# Side-chain swaps in a minibinder against ribosomal protein bL21

The target was the bacterial large ribosomal subunit protein bL21.

Target sequence: MYAIVRAGGRQHKVAVGDVLEIDRVDVKQGDSVELSTILVVDGEAVTSDPWVLAGIKVHAEVVDHTKGEKITILRYKNKTGYRRRQGHRQRHTAVRITSIDSAK

Starting binder sequence: PPEYVKALKEALEGDGTADFTVDGQDFEMNVPQDPGFYIIILAAEKGGEEYDIPFMFRKSEAKKLPKNFERQAKLRIKKFLQ

Structure prediction before any mutation:
């Protein structure tokens, strides 16, 4: 079972226990954040209906805030270029997925 | 062929991403990996908001993927542009 979420303007494939790096959020280490869900895959079931997803939440715990090193992010999808360098100053937050509420 | 069908071919032959434009609206296609499904997500920004339009097709039925995606994408992109 996994979800695809949008966090920090990017899509991420996540399962419970995964650690992912997103754009910095102003949340203390150890506190929870909720991620925006695009779809959930649970075996052969896939859920993308907005009504069903309104009852599905992806929760994560902030585990660390990473430093904003010289990161040129491929957020612009296989393009390398200087015109998106404004994002390379952004810091990152590492979060661990704690739960995906399934639509049973 | 429509731009979104060409984008799908490009994404599948490359790294799972492609960009395209329909009627002046830019879309970003992402095709995340899944062992049982082709998952295709169109991302767009409209009116300052971000939108995701997901599609799913079983890999066991992959021979009709371009046709099935074209049919569904035509309808959903048209609805999004309204």
């Amino acid at each position: 079972m996994y979800a695809i979420v949008r966090a920090g303007g990017r899509q991420h494939k996540v399962a419970v226990g995964d650690v992912l790096e997103i754009d910095r959020v102003d949340v203390k280490q150890g506190d929870s954040v909720e991620l925006s869900t695009i779809l959930v895959v649970d075996g052969e079931a896939v859920t993308s209906d907005p009504w069903v997803l309104a009852g599905i939440k992806v929760h994560a715990e902030v585990v660390d805030h990473t430093k904003g090193e010289k990161i040129t992010i491929l957020r612009y999808k296989n393009k390398t270029g200087y015109r998106r360098r404004q994002g390379h100053r952004q810091r990152h937050t590492a979060v661990r997925i704690t739960s995906i509420d399934s639509a049973k | 062929p429509p731009e979104y069908v060409k984008a799908l071919k490009e994404a599948l032959e490359g790294d799972g991403t492609a960009d395209f434009t329909v009627d002046g609206q830019d879309f970003e296609m992402n095709v995340p990996q899944d062992p049982g499904f082709y998952i295709i997500i169109l991302a767009a920004e409209k009116g300052g908001e971000e939108y995701d339009i997901p599609f799913m097709f079983r890999k066991s039925e992959a021979k009709k993927l371009p046709k099935n995606f074209e049919r569904q994408a035509k309808l959903r992109i048209k609805k999004f542009l309204q």

All structures and binding outcomes described here were computed, and none was measured in an assay.

## The binder's second and third strands

Binding was first evaluated for E28Q, which was predicted neither to help nor to hurt. Binder Glu28, on the second strand, only grazed target Lys77, and glutamine made no lasting contact, suggesting a peripheral position. The starting binder remained the working design.

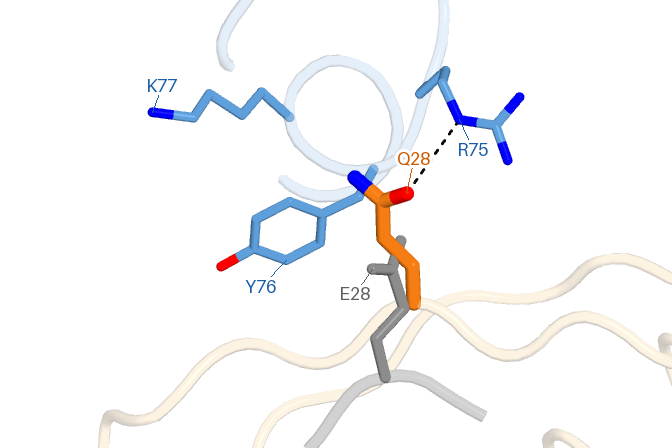
E28Q, with the old side chain in gray, the new in orange, and target Arg75, Tyr76 and Lys77 in blue. In every panel, a dashed line is a polar contact in that particular model; the description keeps to bonds found in a majority of the models.

The D34L/I41N mutant was predicted to associate far less readily than the working design and was dropped. Binder Asp34 had hydrogen-bonded to target Tyr2, while third-strand Ile41 had rested against target Ile4, Gln11 and Ile38. The mutant could not be placed reliably; either the lost hydrogen bond or a polar group in a largely hydrophobic patch could have been responsible.

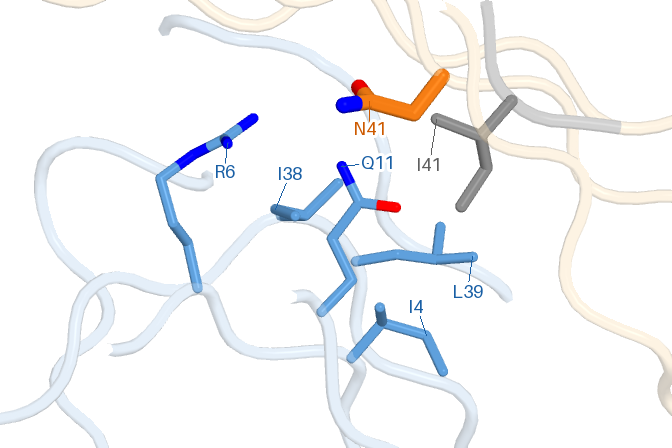
I41N among target Ile4, Arg6, Gln11, Ile38 and Leu39.

Mutant E28V/I41V showed a loss in computed affinity and was set aside. Its binding geometry was uncertain. Shortening binder Ile41 plausibly loosened the packing against target Ile4 and Ile38, although the swaps were not separated.

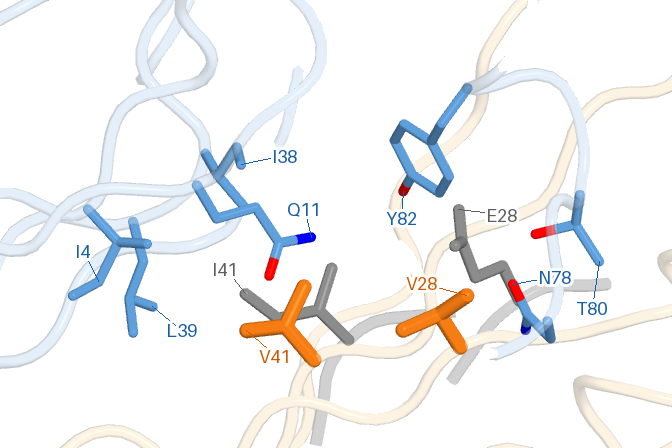
I41V and E28V, with target residues including Ile4, Gln11, Ile38 and Tyr82.

## The fourth strand, facing target Arg6 and Val46

E50D with M56H gave a likely better binder in the prediction, and this became the working design. Binder Asp50 kept the glutamate's salt bridge to target Arg6, and His56 lay against target Val46 as methionine had. These unchanged contacts did not explain the gain.

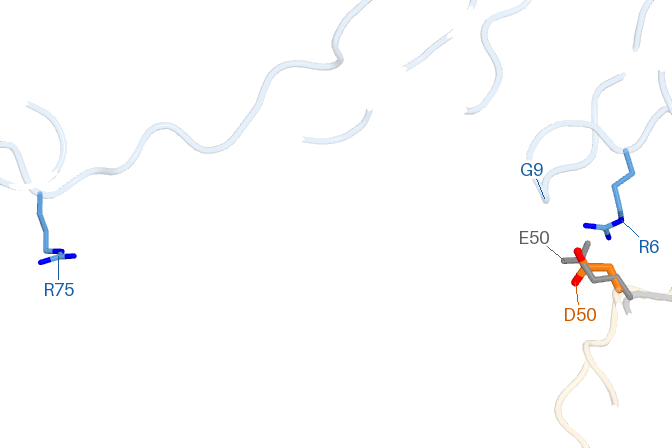
E50D beside target Arg6, Gly9 and Arg75.

H56V neither helped nor hurt modelled binding, so histidine stayed. Valine still met target Val46. Elsewhere, binder Ile41 replaced binder Ile39 against target Leu39, and binder Arg58 gained a hydrogen bond to the backbone of target Glu44.

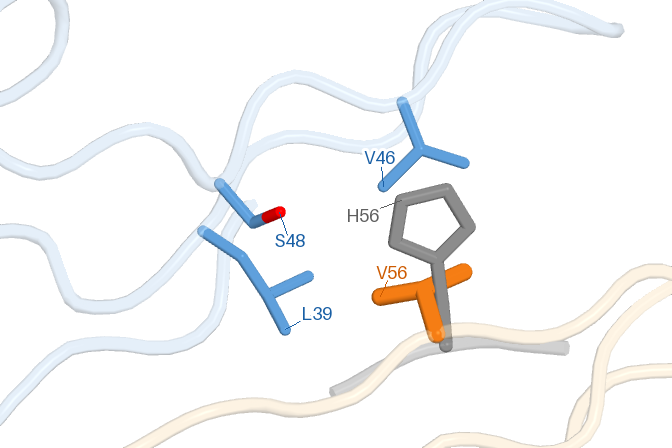
H56V near target Leu39, Val46 and Ser48, with the old binder laid onto the new pose.

The D50P mutant was predicted to associate about as readily as the working design and was not adopted. Proline still touched target Arg6 but could not form a salt bridge, implying that this charge pair contributed little.

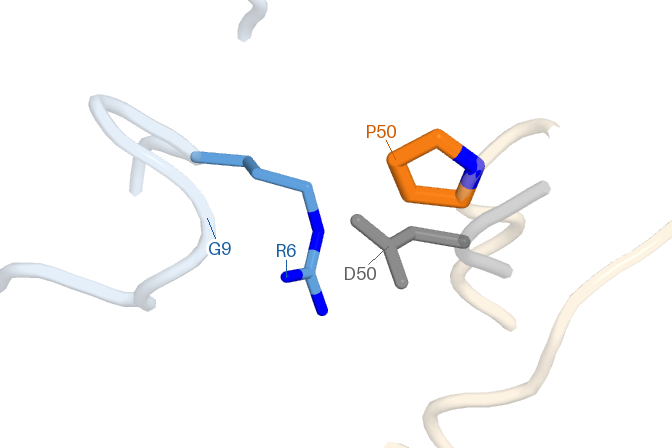
D50P beside target Arg6 and Gly9.

Mutant D52V suffered a large loss in predicted affinity and was rejected. Binder Asp52 had formed a salt bridge with target Arg6, a hydrogen bond to Gln11 and a contact with Ile38. No dependable complex emerged, perhaps because valine, nonpolar and branched near the backbone, suited this partly polar site poorly.

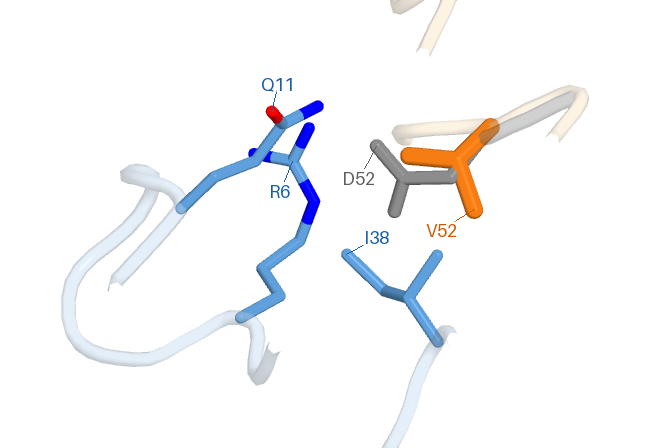
D52V laid onto the earlier pose, with target Arg6, Gln11 and Ile38.

## The surface around target Gln11 and Ile38

P32W was predicted to make a better binder and was carried forward. On the second strand, proline had reached only target Ile4, whereas tryptophan covered Ile4, Gln11 and Lys13, its broad ring probably burying more surface. Binder Phe37 also gained contact with target Val41, while binder Gln33 lost its backbone hydrogen bond to target Lys13.

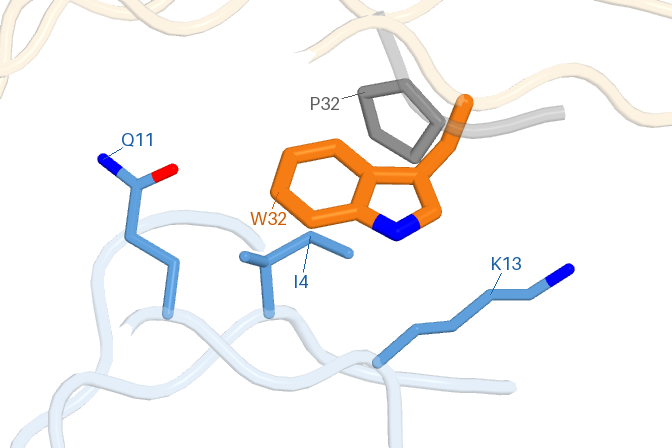
P32W with target Ile4, Gln11 and Lys13.

Binding was evaluated for L42D/F55M, which was predicted to hurt it severely, and neither swap was kept. Binder Leu42 and Phe55, on the third and fourth strands, had only brushed target Gln11 and Leu39, respectively, and the mutant had no trustworthy pose. Such light contacts explained little; the binder's own fold may have suffered.

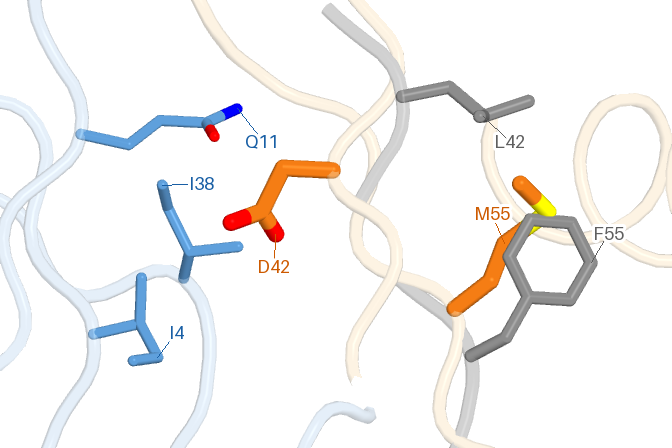
L42D and F55M laid onto the earlier pose, with target Ile4, Gln11 and Ile38.

The G36I/P54K mutant was predicted to associate more readily and became the working design. Binder Lys54 retained proline's packing against target Ile38 and Ser48 and added hydrogen bonds to both backbones, which proline cannot donate. In a binder loop, Ile36 lightly touched target Gly43 and Glu44, where glycine had made no stable contact.

Meanwhile, binder Trp32 gained a hydrogen bond to target Gln11 and contact with His12, binder Asn30 exchanged a hydrogen bond to Gln11 for packing, and binder Asp50 parted from target Arg6. Neither swap could be credited alone.

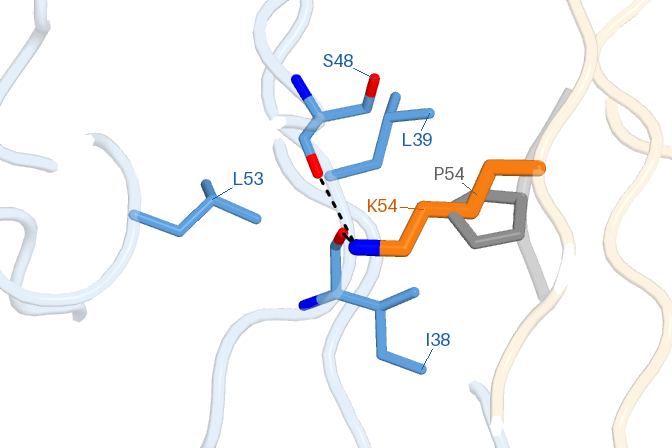
P54K with target Ile38, Leu39, Ser48 and Leu53.

## Contacts with target Tyr2 and the Ile38 to Ser48 segment

Mutant D34V/I39V showed a steep fall in computed affinity and was discarded. Valine could not reproduce the hydrogen bond from binder Asp34 to target Tyr2, and trimming binder Ile39 may have weakened its contact with target Leu39. Without a credible pose, both explanations remained tentative.

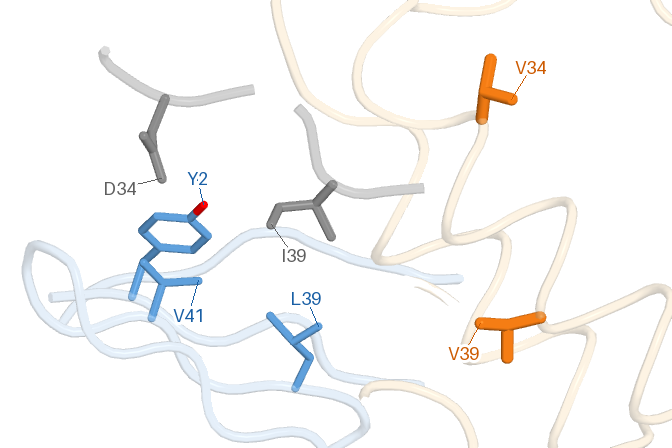
D34V and I39V laid onto the earlier pose, with target Tyr2, Leu39 and Val41.

D52L with K54R was predicted to be on par with the working design, which was retained. Binder Leu52 lost the salt bridge to target Arg6 but still met Ile38. Binder Arg54 kept the hydrogen bond to the backbone of target Ile38 and lay against Ser48 and Leu53. A charge at position 52 was thus apparently dispensable here; leucine may have fitted better than valine, or arginine may have compensated.

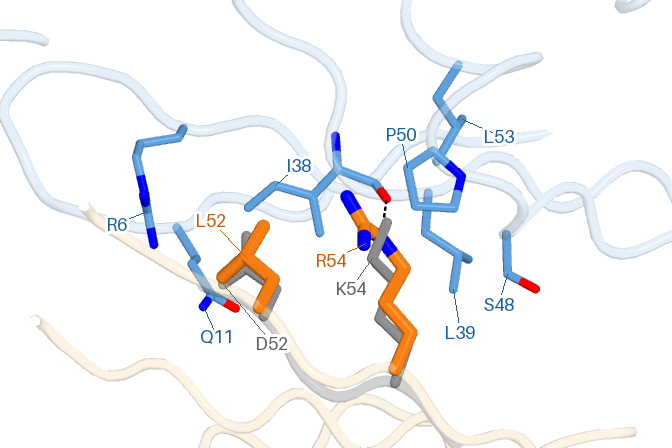
K54R and D52L, with target residues including Arg6, Ile38, Ser48 and Leu53.

D34P/I39V greatly hurt modelled binding and was not kept. Its placement was unresolved, but proline likewise removed the binder carboxylate that had bonded to target Tyr2. Because I39V was again present, the loss could not be assigned to position 34 alone.

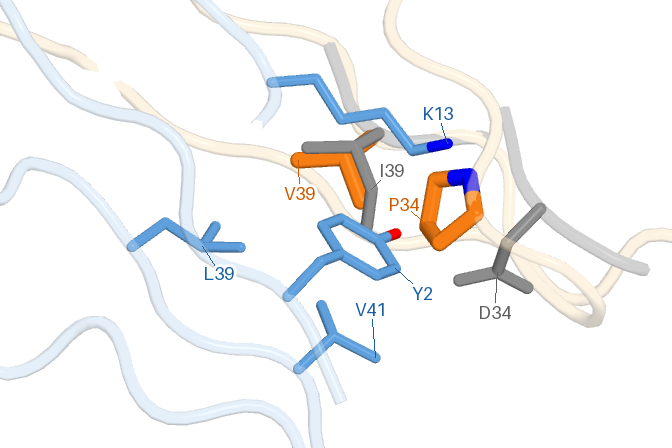
D34P and I39V laid onto the earlier pose, with target Tyr2, Lys13, Leu39 and Val41.

The Q33M mutant was predicted to associate far less readily and was rejected. In the working design, binder Gln33 had recovered its backbone hydrogen bond to target Lys13. Methionine could in principle preserve such a bond, so this contact explained neither the loss nor the lack of a reliable pose.

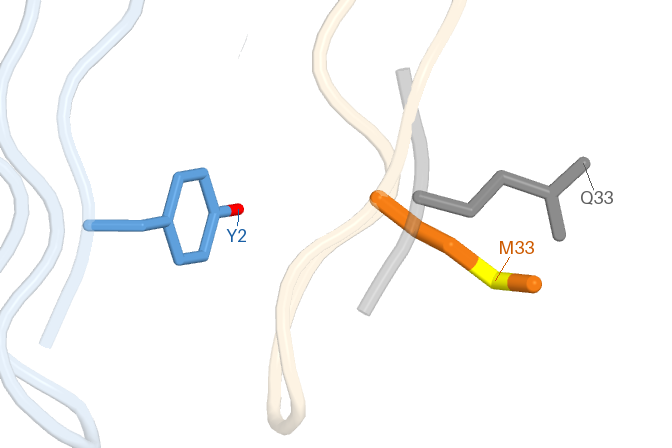
Q33M laid onto the earlier pose, near target Tyr2.

Mutant F37Y/K54H showed a large loss in predicted affinity and was set aside. Binder Tyr37 still met target Glu44 and Val46 and added a hydrogen bond to the Glu44 backbone, but left Val41. Binder His54 merely touched target Ser48, giving up Ile38 and both backbone bonds. Together, these losses apparently outweighed the new bond.

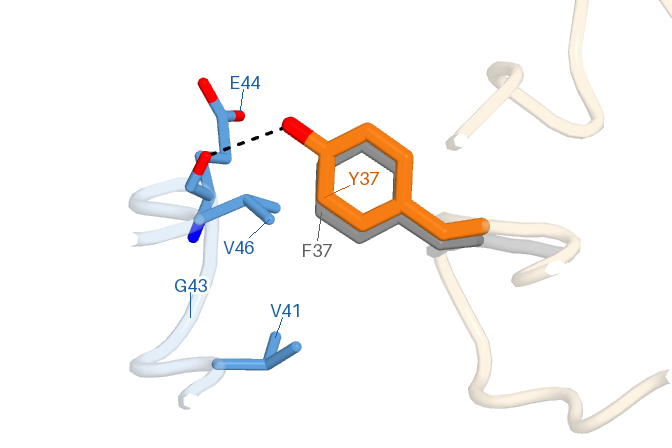
F37Y with target Val41, Gly43, Glu44 and Val46.

I41W with D52V was predicted to make a far poorer binder and was discarded. No convincing complex was obtained. Tryptophan may have crowded target Ile4, Gln11 and Ile38, but D52V had already been very damaging alone and could have sufficed.

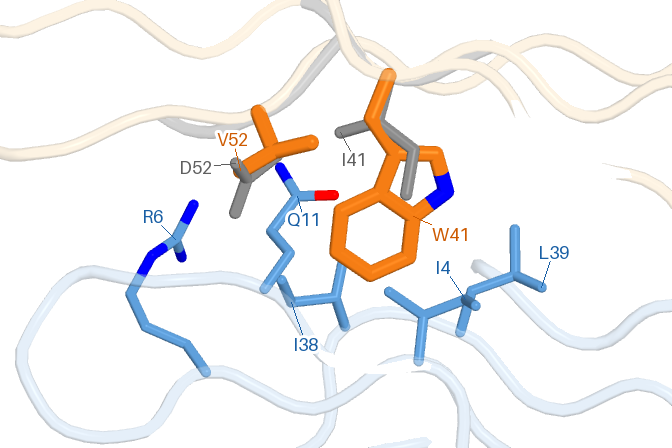
I41W and D52V laid onto the earlier pose, with target Ile4, Arg6, Gln11, Ile38 and Leu39.

## The second strand at target Gln11

Binding was evaluated for N30F, which was predicted to hurt it, so asparagine stayed. Both side chains lay against target Gln11, and the contacts offered no clear reason for the decline.

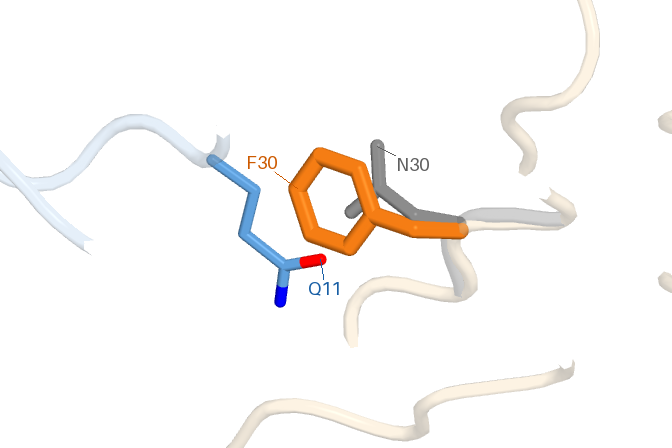
N30F beside target Gln11, with the old binder laid onto the new pose.

The W32V mutant was predicted to associate less readily, and tryptophan was retained. Valine reached target Ile4 and Lys13 but lost Gln11 and His12. New hydrogen bonds from binder Asn30 and Asp52 to target Gln11 apparently did not make up the difference, again suggesting that the large ring mattered.

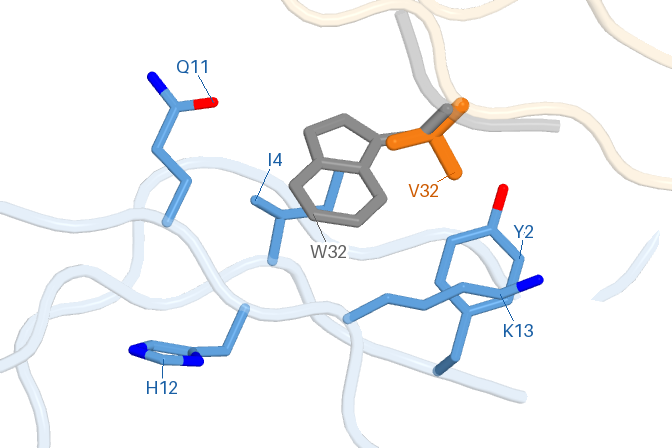
W32V with target Tyr2, Ile4, Gln11, His12 and Lys13.

## The interface as a whole

The best design carried P32W, G36I, E50D, P54K and M56H. It was predicted to bind far better than the start, with a confidently modelled interface.

Final binder sequence: PPEYVKALKEALEGDGTADFTVDGQDFEMNVWQDPIFYIIILAAEKGGEDYDIKFHFRKSEAKKLPKNFERQAKLRIKKFLQ

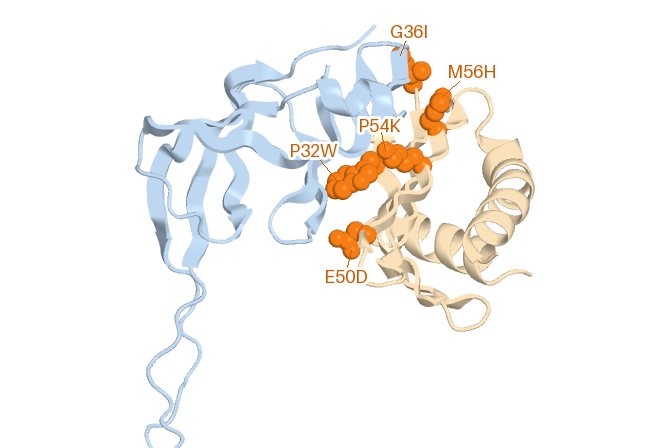
The final complex, with the target in pale blue, the binder in pale orange and side chains that differ from the start as orange spheres.

The predictions favored a large aromatic at binder position 32, spanning target Ile4 and Gln11 to Lys13, and a long hydrogen-bond donor, lysine or perhaps arginine, at 54 to reach the backbone of target Ile38. Hydrophobic binder residues covered the target's nonpolar surface: Ile41 against Ile4 and Ile38, Ile39 against Leu39, and Phe37 against Val41 and Val46. Binder Asp34 paired with target Tyr2, Asp52 with target Arg6, and Arg58 with target Glu44. Binder position 50 tolerated proline, and 56 tolerated valine.

The predictions disfavored valine at binder positions 32 and 52, phenylalanine at 30 and methionine at 33. On the weaker evidence of paired swaps, they also argued against replacing binder Asp34, Phe37, Ile39, Ile41, Leu42 or Phe55, and against histidine at 54.